Substitutions in a minibinder against a DjlA N-terminal domain-containing protein

The target is the co-chaperone DjlA N-terminal domain-containing protein from a Cellvibrionales bacterium.

Target sequence: MFDKLAQLFSATKTPTETDEKKLSQLAATALLIELCRADNNVDEVEIAEVISIAQSTFGLSEQEAQVLLKEAEQKNNEATSLFEFTEIINSQFDKAAKYQLIKNIWQVAYADKKIDQHEDHLIRKVADLIYVGHGDFIRAKHEILAEQE

Starting binder sequence: SSEEEEEAFEEFAAYIGLLARLEREVREEGEDTPPARRFIRRLRRAFLKEFLREMRRIRRERASQ

Computed backbone of the complex, before any changes:
Amino acid sequence: MFDKLAQLFSATKTPTETDEKKLSQLAATALLIELCRADNNVDEVEIAEVISIAQSTFGLSEQEAQVLLKEAEQKNNEATSLFEFTEIINSQFDKAAKYQLIKNIWQVAYADKKIDQHEDHLIRKVADLIYVGHGDFIRAKHEILAEQE
Amino acid sequence: SSEEEEEAFEEFAAYIGLLARLEREVREEGEDTPPARRFIRRLRRAFLKEFLREMRRIRRERASQ
Repeated sequence: MFDKLAQLFSATKTPTETDEKKLSQLAATALLIELCRADNNVDEVEIAEVISIAQSTFGLSEQEAQVLLKEAEQKNNEATSLFEFTEIINSQFDKAAKYQLIKNIWQVAYADKKIDQHEDHLIRKVADLIYVGHGDFIRAKHEILAEQE
Repeated sequence: SSEEEEEAFEEFAAYIGLLARLEREVREEGEDTPPARRFIRRLRRAFLKEFLREMRRIRRERASQ
């Protein structure tokens, strides 16, 4: 997935900070489309909306949009294993943003007013991946539980 | 603004990518169970719905300026 995007972007110039941001945005968009298509709960109208948003938000050329559409159609693509978005979170999110991310996950987990031990364990794994400490993990959980009172 | 839209898109992408990494970790650790897959799908769907809701809000606010 990202090799084709990197080649398209790199073929005409030496990467700069702005070029690296554009490449990251394109890679993130392609990954989102691929993951959305793999989830049976997402329909083609929502996929088209994501693509439309990406085109207008990032100023994608028609060629770049066509590359994204091609990558999104590949169902056996291993691109998700080649790009680690965890590195983006750990390099660009500050402590407060990571804390809010963990709170958002607890809010989804608690939507049906219960949290089982399996879900708790999975959320702990997420917290470990982005270096959210145990104290913040517990605090975020309790804040969400208190808000539902 | 275009900057607010970019930030929302990047945050959503980071969340989705993090879930993809979580899926790989549970698979590698032998914990890729139906409950784990259902929970991750639930998170992914919730993040997509919130992303689309936020983008529609941002665009409505731009159109009213």

All structures and outcomes here are computed by a structural model, so they are plausible predictions that no experiment has verified.

1. In the starting binder, Glu10 hydrogen-bonds to target Gln25, Ala14 meets target Ile89 and Phe93, Leu22 lies against target Lys125 and Val126, and Phe51 against target Ile53. What does Glu10Met + Ala14Lys + Leu22Met + Phe51Leu do?

Prediction: The mutant ranks worse. Both methionines and the lysine find extra packing, but the hydrogen bond disappears and Leu51 leaves target Ile53. Those losses, or a charge placed among hydrophobic residues, may outweigh the additions.

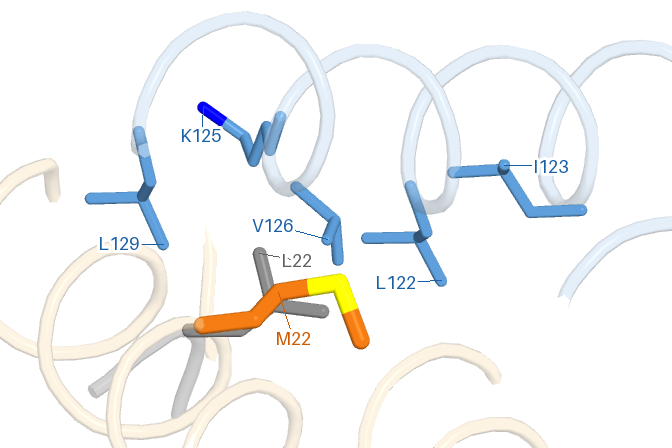
Leu22Met beside target Leu122, Lys125 and Val126, with the old side chain gray, the new one orange and target residues blue. The close-ups each come from a single predicted structure, whose polar contacts are dashed; a bond that most other predictions lack is treated as absent in the text.

2. Binder Phe39 sits among target Ala109, Glu119, Leu122 and Ile123. How does Phe39Glu compare with the starting design?

Prediction: Predicted affinity falls. Glu39 retains only the contact with target Glu119, which brings two negative charges together. Lost hydrophobic packing and repulsion probably both contribute.

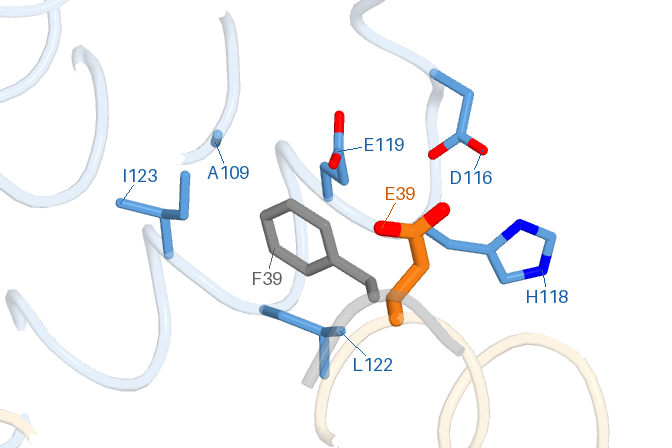
Phe39Glu with target Ala109, Glu119, Leu122 and Ile123.

3. Binder Phe9 packs against target Thr29, Leu32, Ile53, Ala54 and Phe58, Glu29 pairs with target Lys125, and Pro35 grazes target His118. What follows from Phe9Leu + Glu29Asp + Pro35Glu?

Prediction: The rank is about the same, so the starting design stays. Leu9 covers target Ala54, Thr57 and Phe58, Asp29 keeps the salt bridge, and Glu35 has no lasting partner. Preserving the chemistry at positions 9 and 29 seems sufficient here.

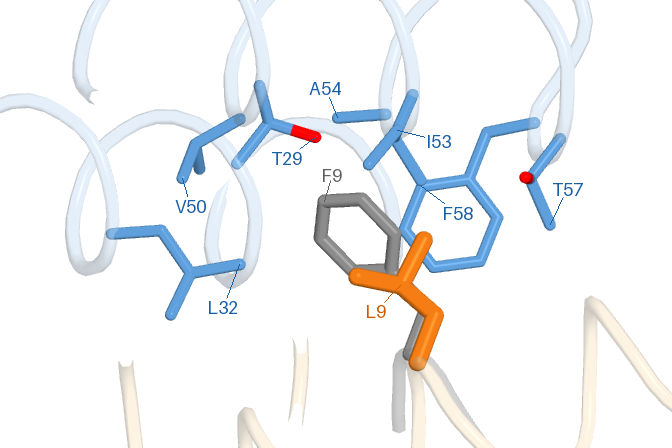
Phe9Leu with target Leu32, Ile53, Ala54, Thr57 and Phe58.

4. Leu43, in the binder's second helix, rests on target Ile105 and Val108. What is the effect of Leu43Ala?

Prediction: This is a predicted loss. Ala43 only brushes target Val108, so a methyl group is probably too short to cover this hydrophobic patch.

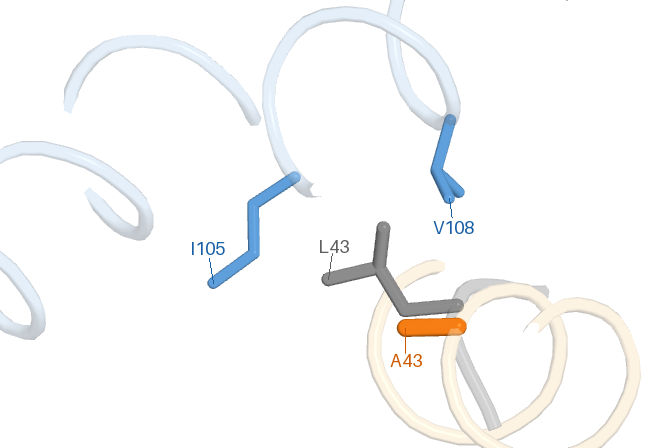
Leu43Ala with target Ile105 and Val108.

5. Binder Tyr15 touches target Leu101 and hydrogen-bonds to target Asn104. Leu48 meets target Cys36 and Val42, Lys49 has no stable partner, and Leu52 lies along target Glu46 and Glu49. How does Tyr15Leu + Leu48Arg + Lys49Arg + Leu52Ile fare?

Prediction: It ranks better and becomes the best design so far. Arg48 forms salt bridges with target Asp43 and Glu46, and Arg49 also pairs with that glutamate. Ile52 adds target Val50, while Leu15 keeps target Leu101 without the hydrogen bond. Matching an acidic surface with positive charge is a likely reason, though no substitution is tested alone.

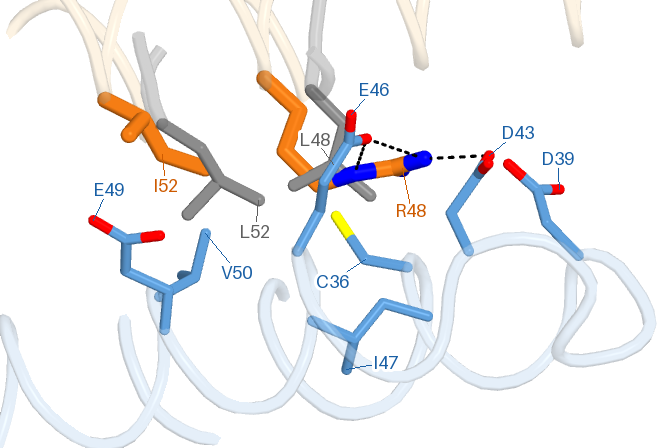
Leu48Arg and Leu52Ile with target Asp43, Glu46, Glu49 and Val50.

6. Binder Phe9 now contacts target Thr29, Ile53, Ala54 and Phe58, Ala14 contacts target Ile88 and Ile89, and Glu29 still pairs with target Lys125. What happens with Phe9Leu + Ala14Gly + Glu29Asp?

Prediction: Predicted affinity is essentially unchanged, and mutant 5 is retained. Leu9 holds target Ala54 and Phe58, Gly14 makes only glancing contact, and Asp29 preserves the salt bridge. New packing by binder Phe12 and Leu15 may offset what the smaller residues give up.

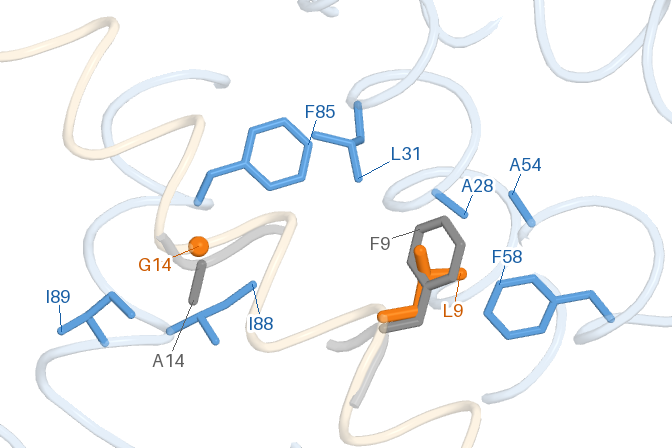
Phe9Leu and Ala14Gly with target Ala54, Phe58, Ile88 and Ile89.

7. Binder Phe51 lies on target Val50 and Ile53. What does adding a hydroxyl through Phe51Tyr do?

Prediction: The mutant is about level with the best design so far and is not adopted. Tyr51 touches the same two residues, suggesting that the ring does the work and the hydroxyl is tolerated.

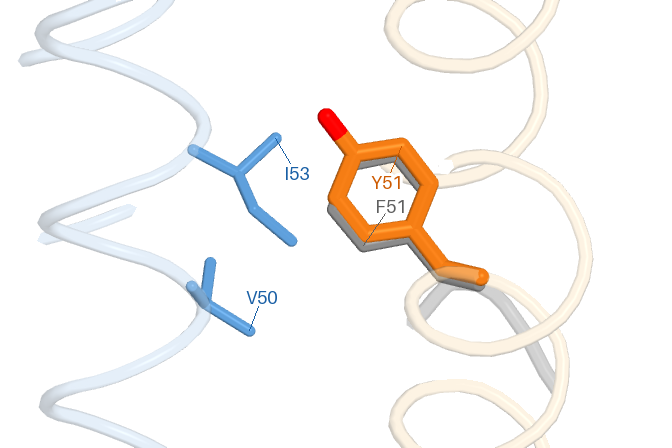
Phe51Tyr with target Val50 and Ile53.

8. Binder Phe9 remains against target Thr29, Ile53, Ala54 and Phe58. How does Phe9Arg compare?

Prediction: Predicted affinity is far lower. Arg9 reaches only target Thr57 and Phe58 and finds no salt bridge. Since leucine is tolerated in mutant 6, the likely problem is a charge on a largely nonpolar surface, more than the missing ring.

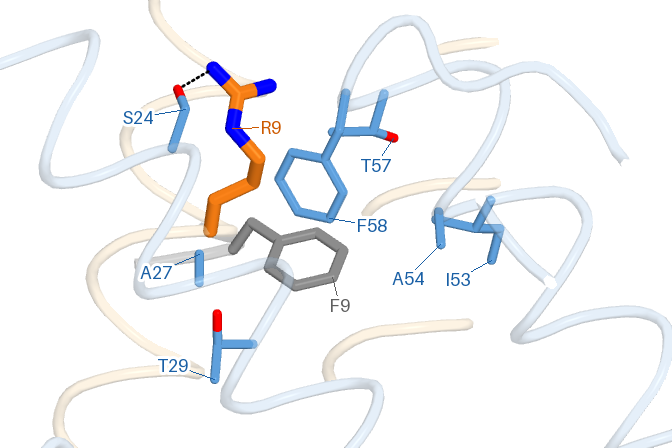
Phe9Arg with target Ile53, Ala54, Thr57 and Phe58.

9. Ala46, in the binder's second helix, makes only faint contact with target Val108. What comes of Ala46Gly?

Prediction: Predicted affinity rises, making this the best design so far. Gly46 is just as faintly engaged, and glycine usually destabilizes helices, so the local contacts do not explain the gain. A small adjustment in fit is possible, as binder Phe9 picks up target Leu32 and binder Ala14 picks up target Phe93 and Leu101.

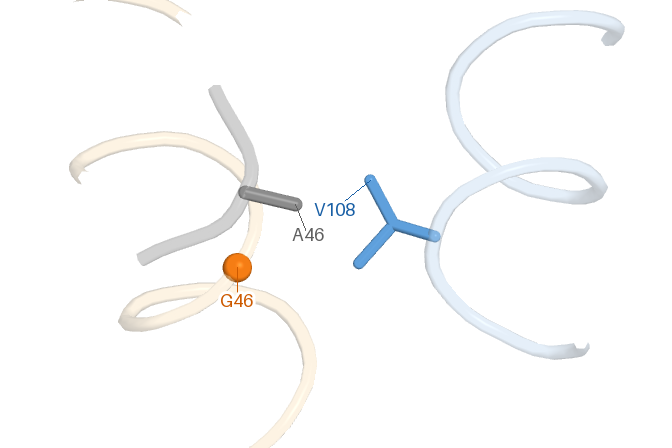
Ala46Gly with target Val108.

10. Binder Phe9 meets target Leu32, Ile53, Ala54 and Phe58, Glu10 skims target Phe93, and Ala14 nestles against target Ile89, Phe93 and Leu101. What is expected of Phe9Met + Glu10Ser + Ala14Trp?

Prediction: The mutant is inferior by the score. Met9 loses target Leu32, and Ser10 has no steady contact. Trp14 adds target Phe85 and Ile88 but gives up Leu101. Its bulk may hold the helix away, which would also fit Lys14 in mutant 1, although both come with other substitutions.

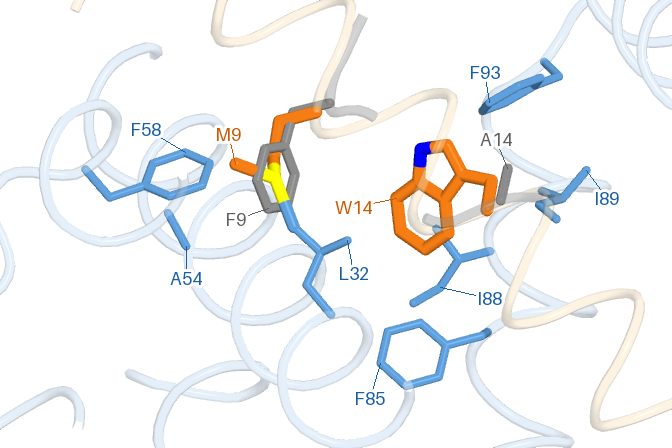
Phe9Met and Ala14Trp with target Leu32, Phe58, Phe85, Ile89 and Phe93.

11. Binder Phe9 has those same partners, Val26 lightly touches target Leu122 and Lys125, and Arg48 bridges to target Asp39 and Glu46 while packing on target Val50. Where does Phe9Thr + Val26Tyr + Arg48Lys rank?

Prediction: It ranks far worse. Thr9 keeps only target Phe58, and Tyr26 presses more firmly on its two neighbors. Lys48 retains both salt bridges but trades target Val50 for Leu35, while binder Glu31, Arg44 and Arg49 lose salt bridges. The small, polar residue at position 9 is a plausible cause, but perhaps not the only one.

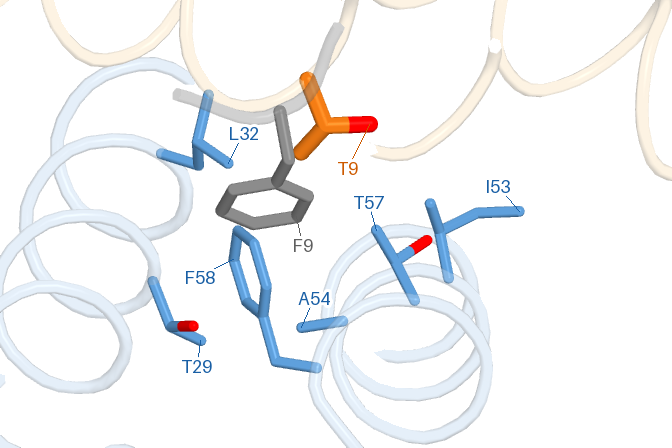
Phe9Thr with target Leu32, Ile53, Ala54 and Phe58.

12. Binder Glu6 has slight contact with target Gln25, Thr57 and Phe58, and Glu10 with target Phe93, while Phe51 rests on target Ile53. What does Glu6Thr + Glu10Arg + Phe51Tyr bring?

Prediction: It brings a predicted gain and is carried forward. Tyr51 covers target Val50 as well as Ile53, whereas Thr6 and Arg10 only brush the surface. Nearby, binder Phe9 moves onto target Ala27 and Leu31. Phe51Tyr alone is neutral in mutant 7, so the gain may involve removing two negative charges or resettling the first helix.

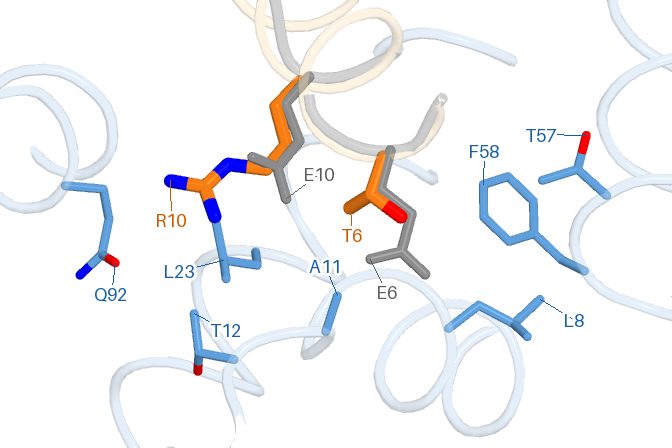
Glu10Arg and Glu6Thr with target Leu8, Leu23, Phe58 and Gln92.

13. Binder Glu11 touches target Leu101 and hydrogen-bonds to target Asn104. Arg42 hydrogen-bonds to the backbone of target Ala109 near target Lys113, Arg44 sits by the like-charged target Arg37, and Ile52 contacts target Glu46, Glu49 and Val50. How does Glu11Asp + Arg42Asp + Arg44Trp + Ile52Tyr perform?

Prediction: The predicted loss is large, and the binder shifts position. Both aspartates lose the hydrogen bonds, Trp44 lands on target Val42 and Val50, and Tyr52 meets only target Ile53. Relieving two like-charge contacts apparently cannot make up for the disrupted fit.

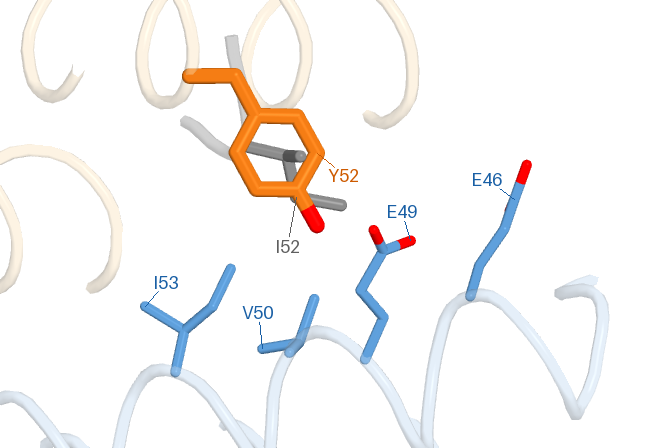
Ile52Tyr with target Glu46, Glu49, Val50 and Ile53.

14. Binder Gly46 grazes target Val108, Arg48 forms salt bridges with target Glu34, Asp43 and Glu46, and Arg49 also pairs with target Glu46. What results from Gly46Ala + Arg48Leu + Arg49Lys, which restores three starting residues?

Prediction: Predicted affinity falls sharply as the binder sits differently. Ala46 still grazes target Val108, Leu48 packs against target Val42 and Val50, and Lys49 hardly reaches target Glu46. Losing all those salt bridges probably matters, though undoing the favorable glycine may contribute.

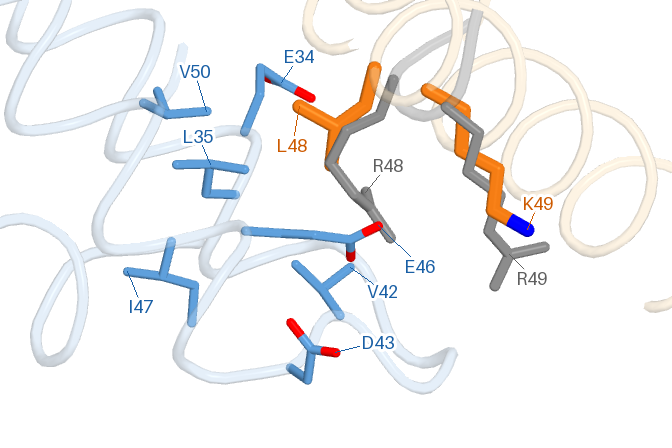
Arg48Leu and Arg49Lys with target Glu34, Val42, Asp43, Glu46 and Val50.

15. Binder Glu5 hydrogen-bonds to target Thr57, Arg24 and Glu25 skim target Leu82 and Leu129 respectively, and Arg48 holds its three acidic partners. What about Glu5Ile + Arg24Leu + Glu25Gln + Arg48Phe?

Prediction: The mutant ranks worse, again with a displaced binder. Ile5 swaps the hydrogen bond for packing on target Thr57 and Phe58, while Leu24 and Gln25 stay peripheral. Phe48 lies on target Val42 and Glu46 but cannot form salt bridges, consistent with a preference for arginine there.

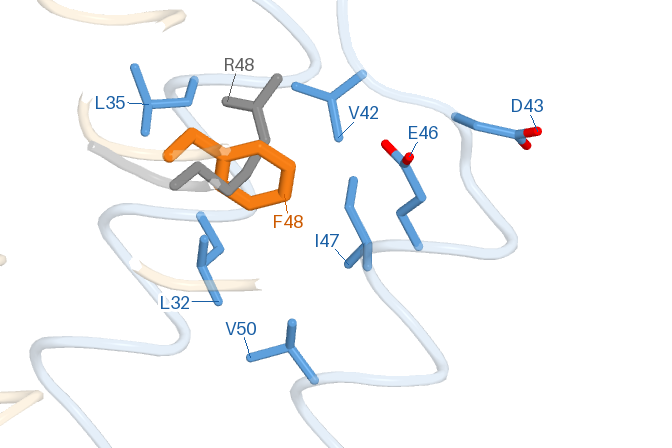
Arg48Phe with target Glu34, Val42, Asp43 and Glu46.

16. Binder Phe9 now packs with the target's own Phe9, Ala27 and Leu31. Arg24 just reaches target Leu82, and Ser64 has no regular partner. What is the effect of Phe9Leu + Arg24Ala + Ser64Ala?

Prediction: Predicted affinity is lower. Leu9 leaves those partners for target Phe58, while the alanines change little in their contacts. Leucine is tolerated in mutants 3 and 6, so the newer arrangement may depend more on the ring.

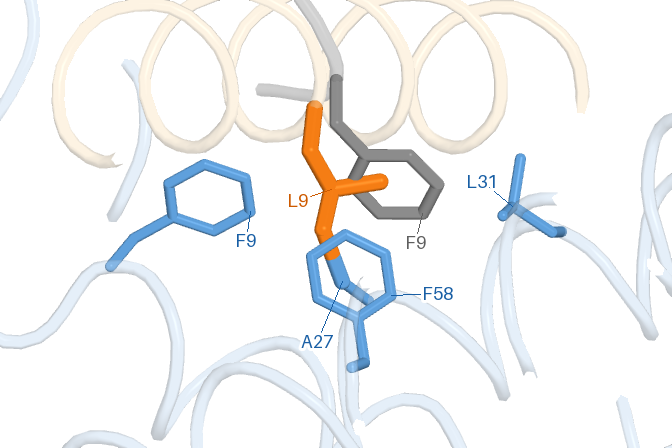
Phe9Leu with target Phe9, Ala27, Leu31 and Phe58.

17. Binder Ile16 contacts target Ala30, Ile33 and Glu34, and Arg21 lies on target Phe83 and Leu129. Glu31, in the binder's loop, hydrogen-bonds to target His121 and pairs with target Lys125. How does Ile16Arg + Arg21Met + Glu31Leu compare?

Prediction: It is inferior by the score. Arg16 moves to target Leu35 and hydrogen-bonds to its backbone, Met21 meets target Leu82, and Leu31 loses both polar interactions. One new hydrogen bond probably does not repay the lost packing and charge pairing.

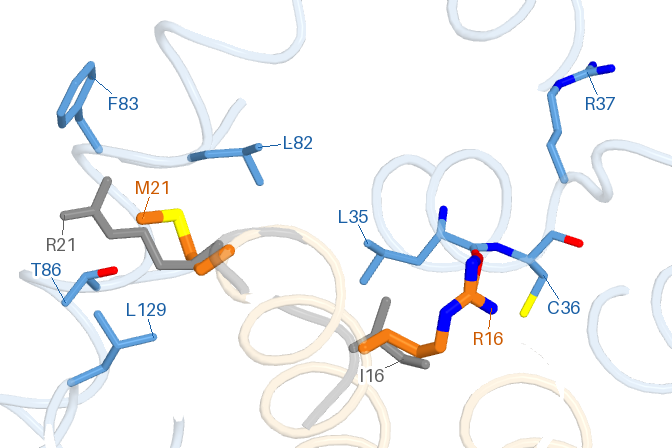
Ile16Arg and Arg21Met with target Leu35, Leu82, Phe83 and Leu129.

The best design overall is mutant 12, which ranks far better than the start and has a confidently modelled interface. It carries Glu6Thr + Glu10Arg + Tyr15Leu + Ala46Gly + Leu48Arg + Lys49Arg + Phe51Tyr + Leu52Ile.

Final binder sequence: SSEEETEAFREFAALIGLLARLEREVREEGEDTPPARRFIRRLRRGFRREYIREMRRIRRERASQ

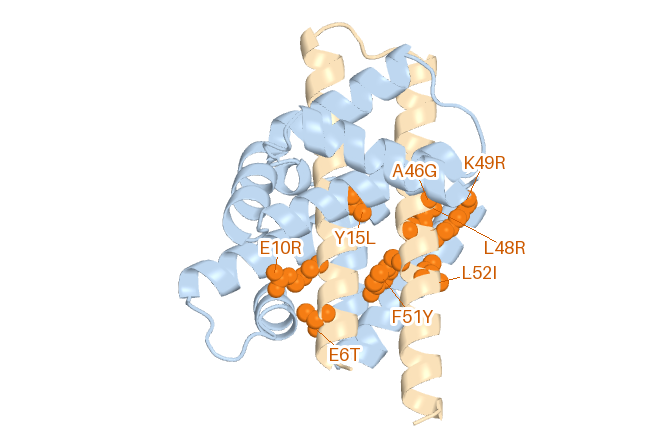
The whole final complex, with the target pale blue, the binder pale orange and side chains that differ from the start as orange spheres.

The predictions favor hydrophobic anchors on both binder helices: phenylalanine at position 9, phenylalanine at 39 against target Leu122 and Ile123, and leucine at 43 against target Val108. Single substitutions support each of these. With less direct evidence, they favor isoleucine at binder positions 16 and 52, an aromatic ring at 51 and a small residue at 14. Glycine is preferred to alanine at 46, for reasons that remain unclear.

Around this core, the predictions favor arginines at binder positions 48 and 49, facing the target's acidic Glu34, Asp43 and Glu46, and acidic residues at binder positions 29 and 31, facing target Lys125. They also lean toward keeping the hydrogen bonds of binder Glu11 and Arg42. The changes they suggest avoiding are arginine at binder position 9, an acid at 39, a shortened side chain at 43, and the exchange of Arg48 for a hydrophobic residue.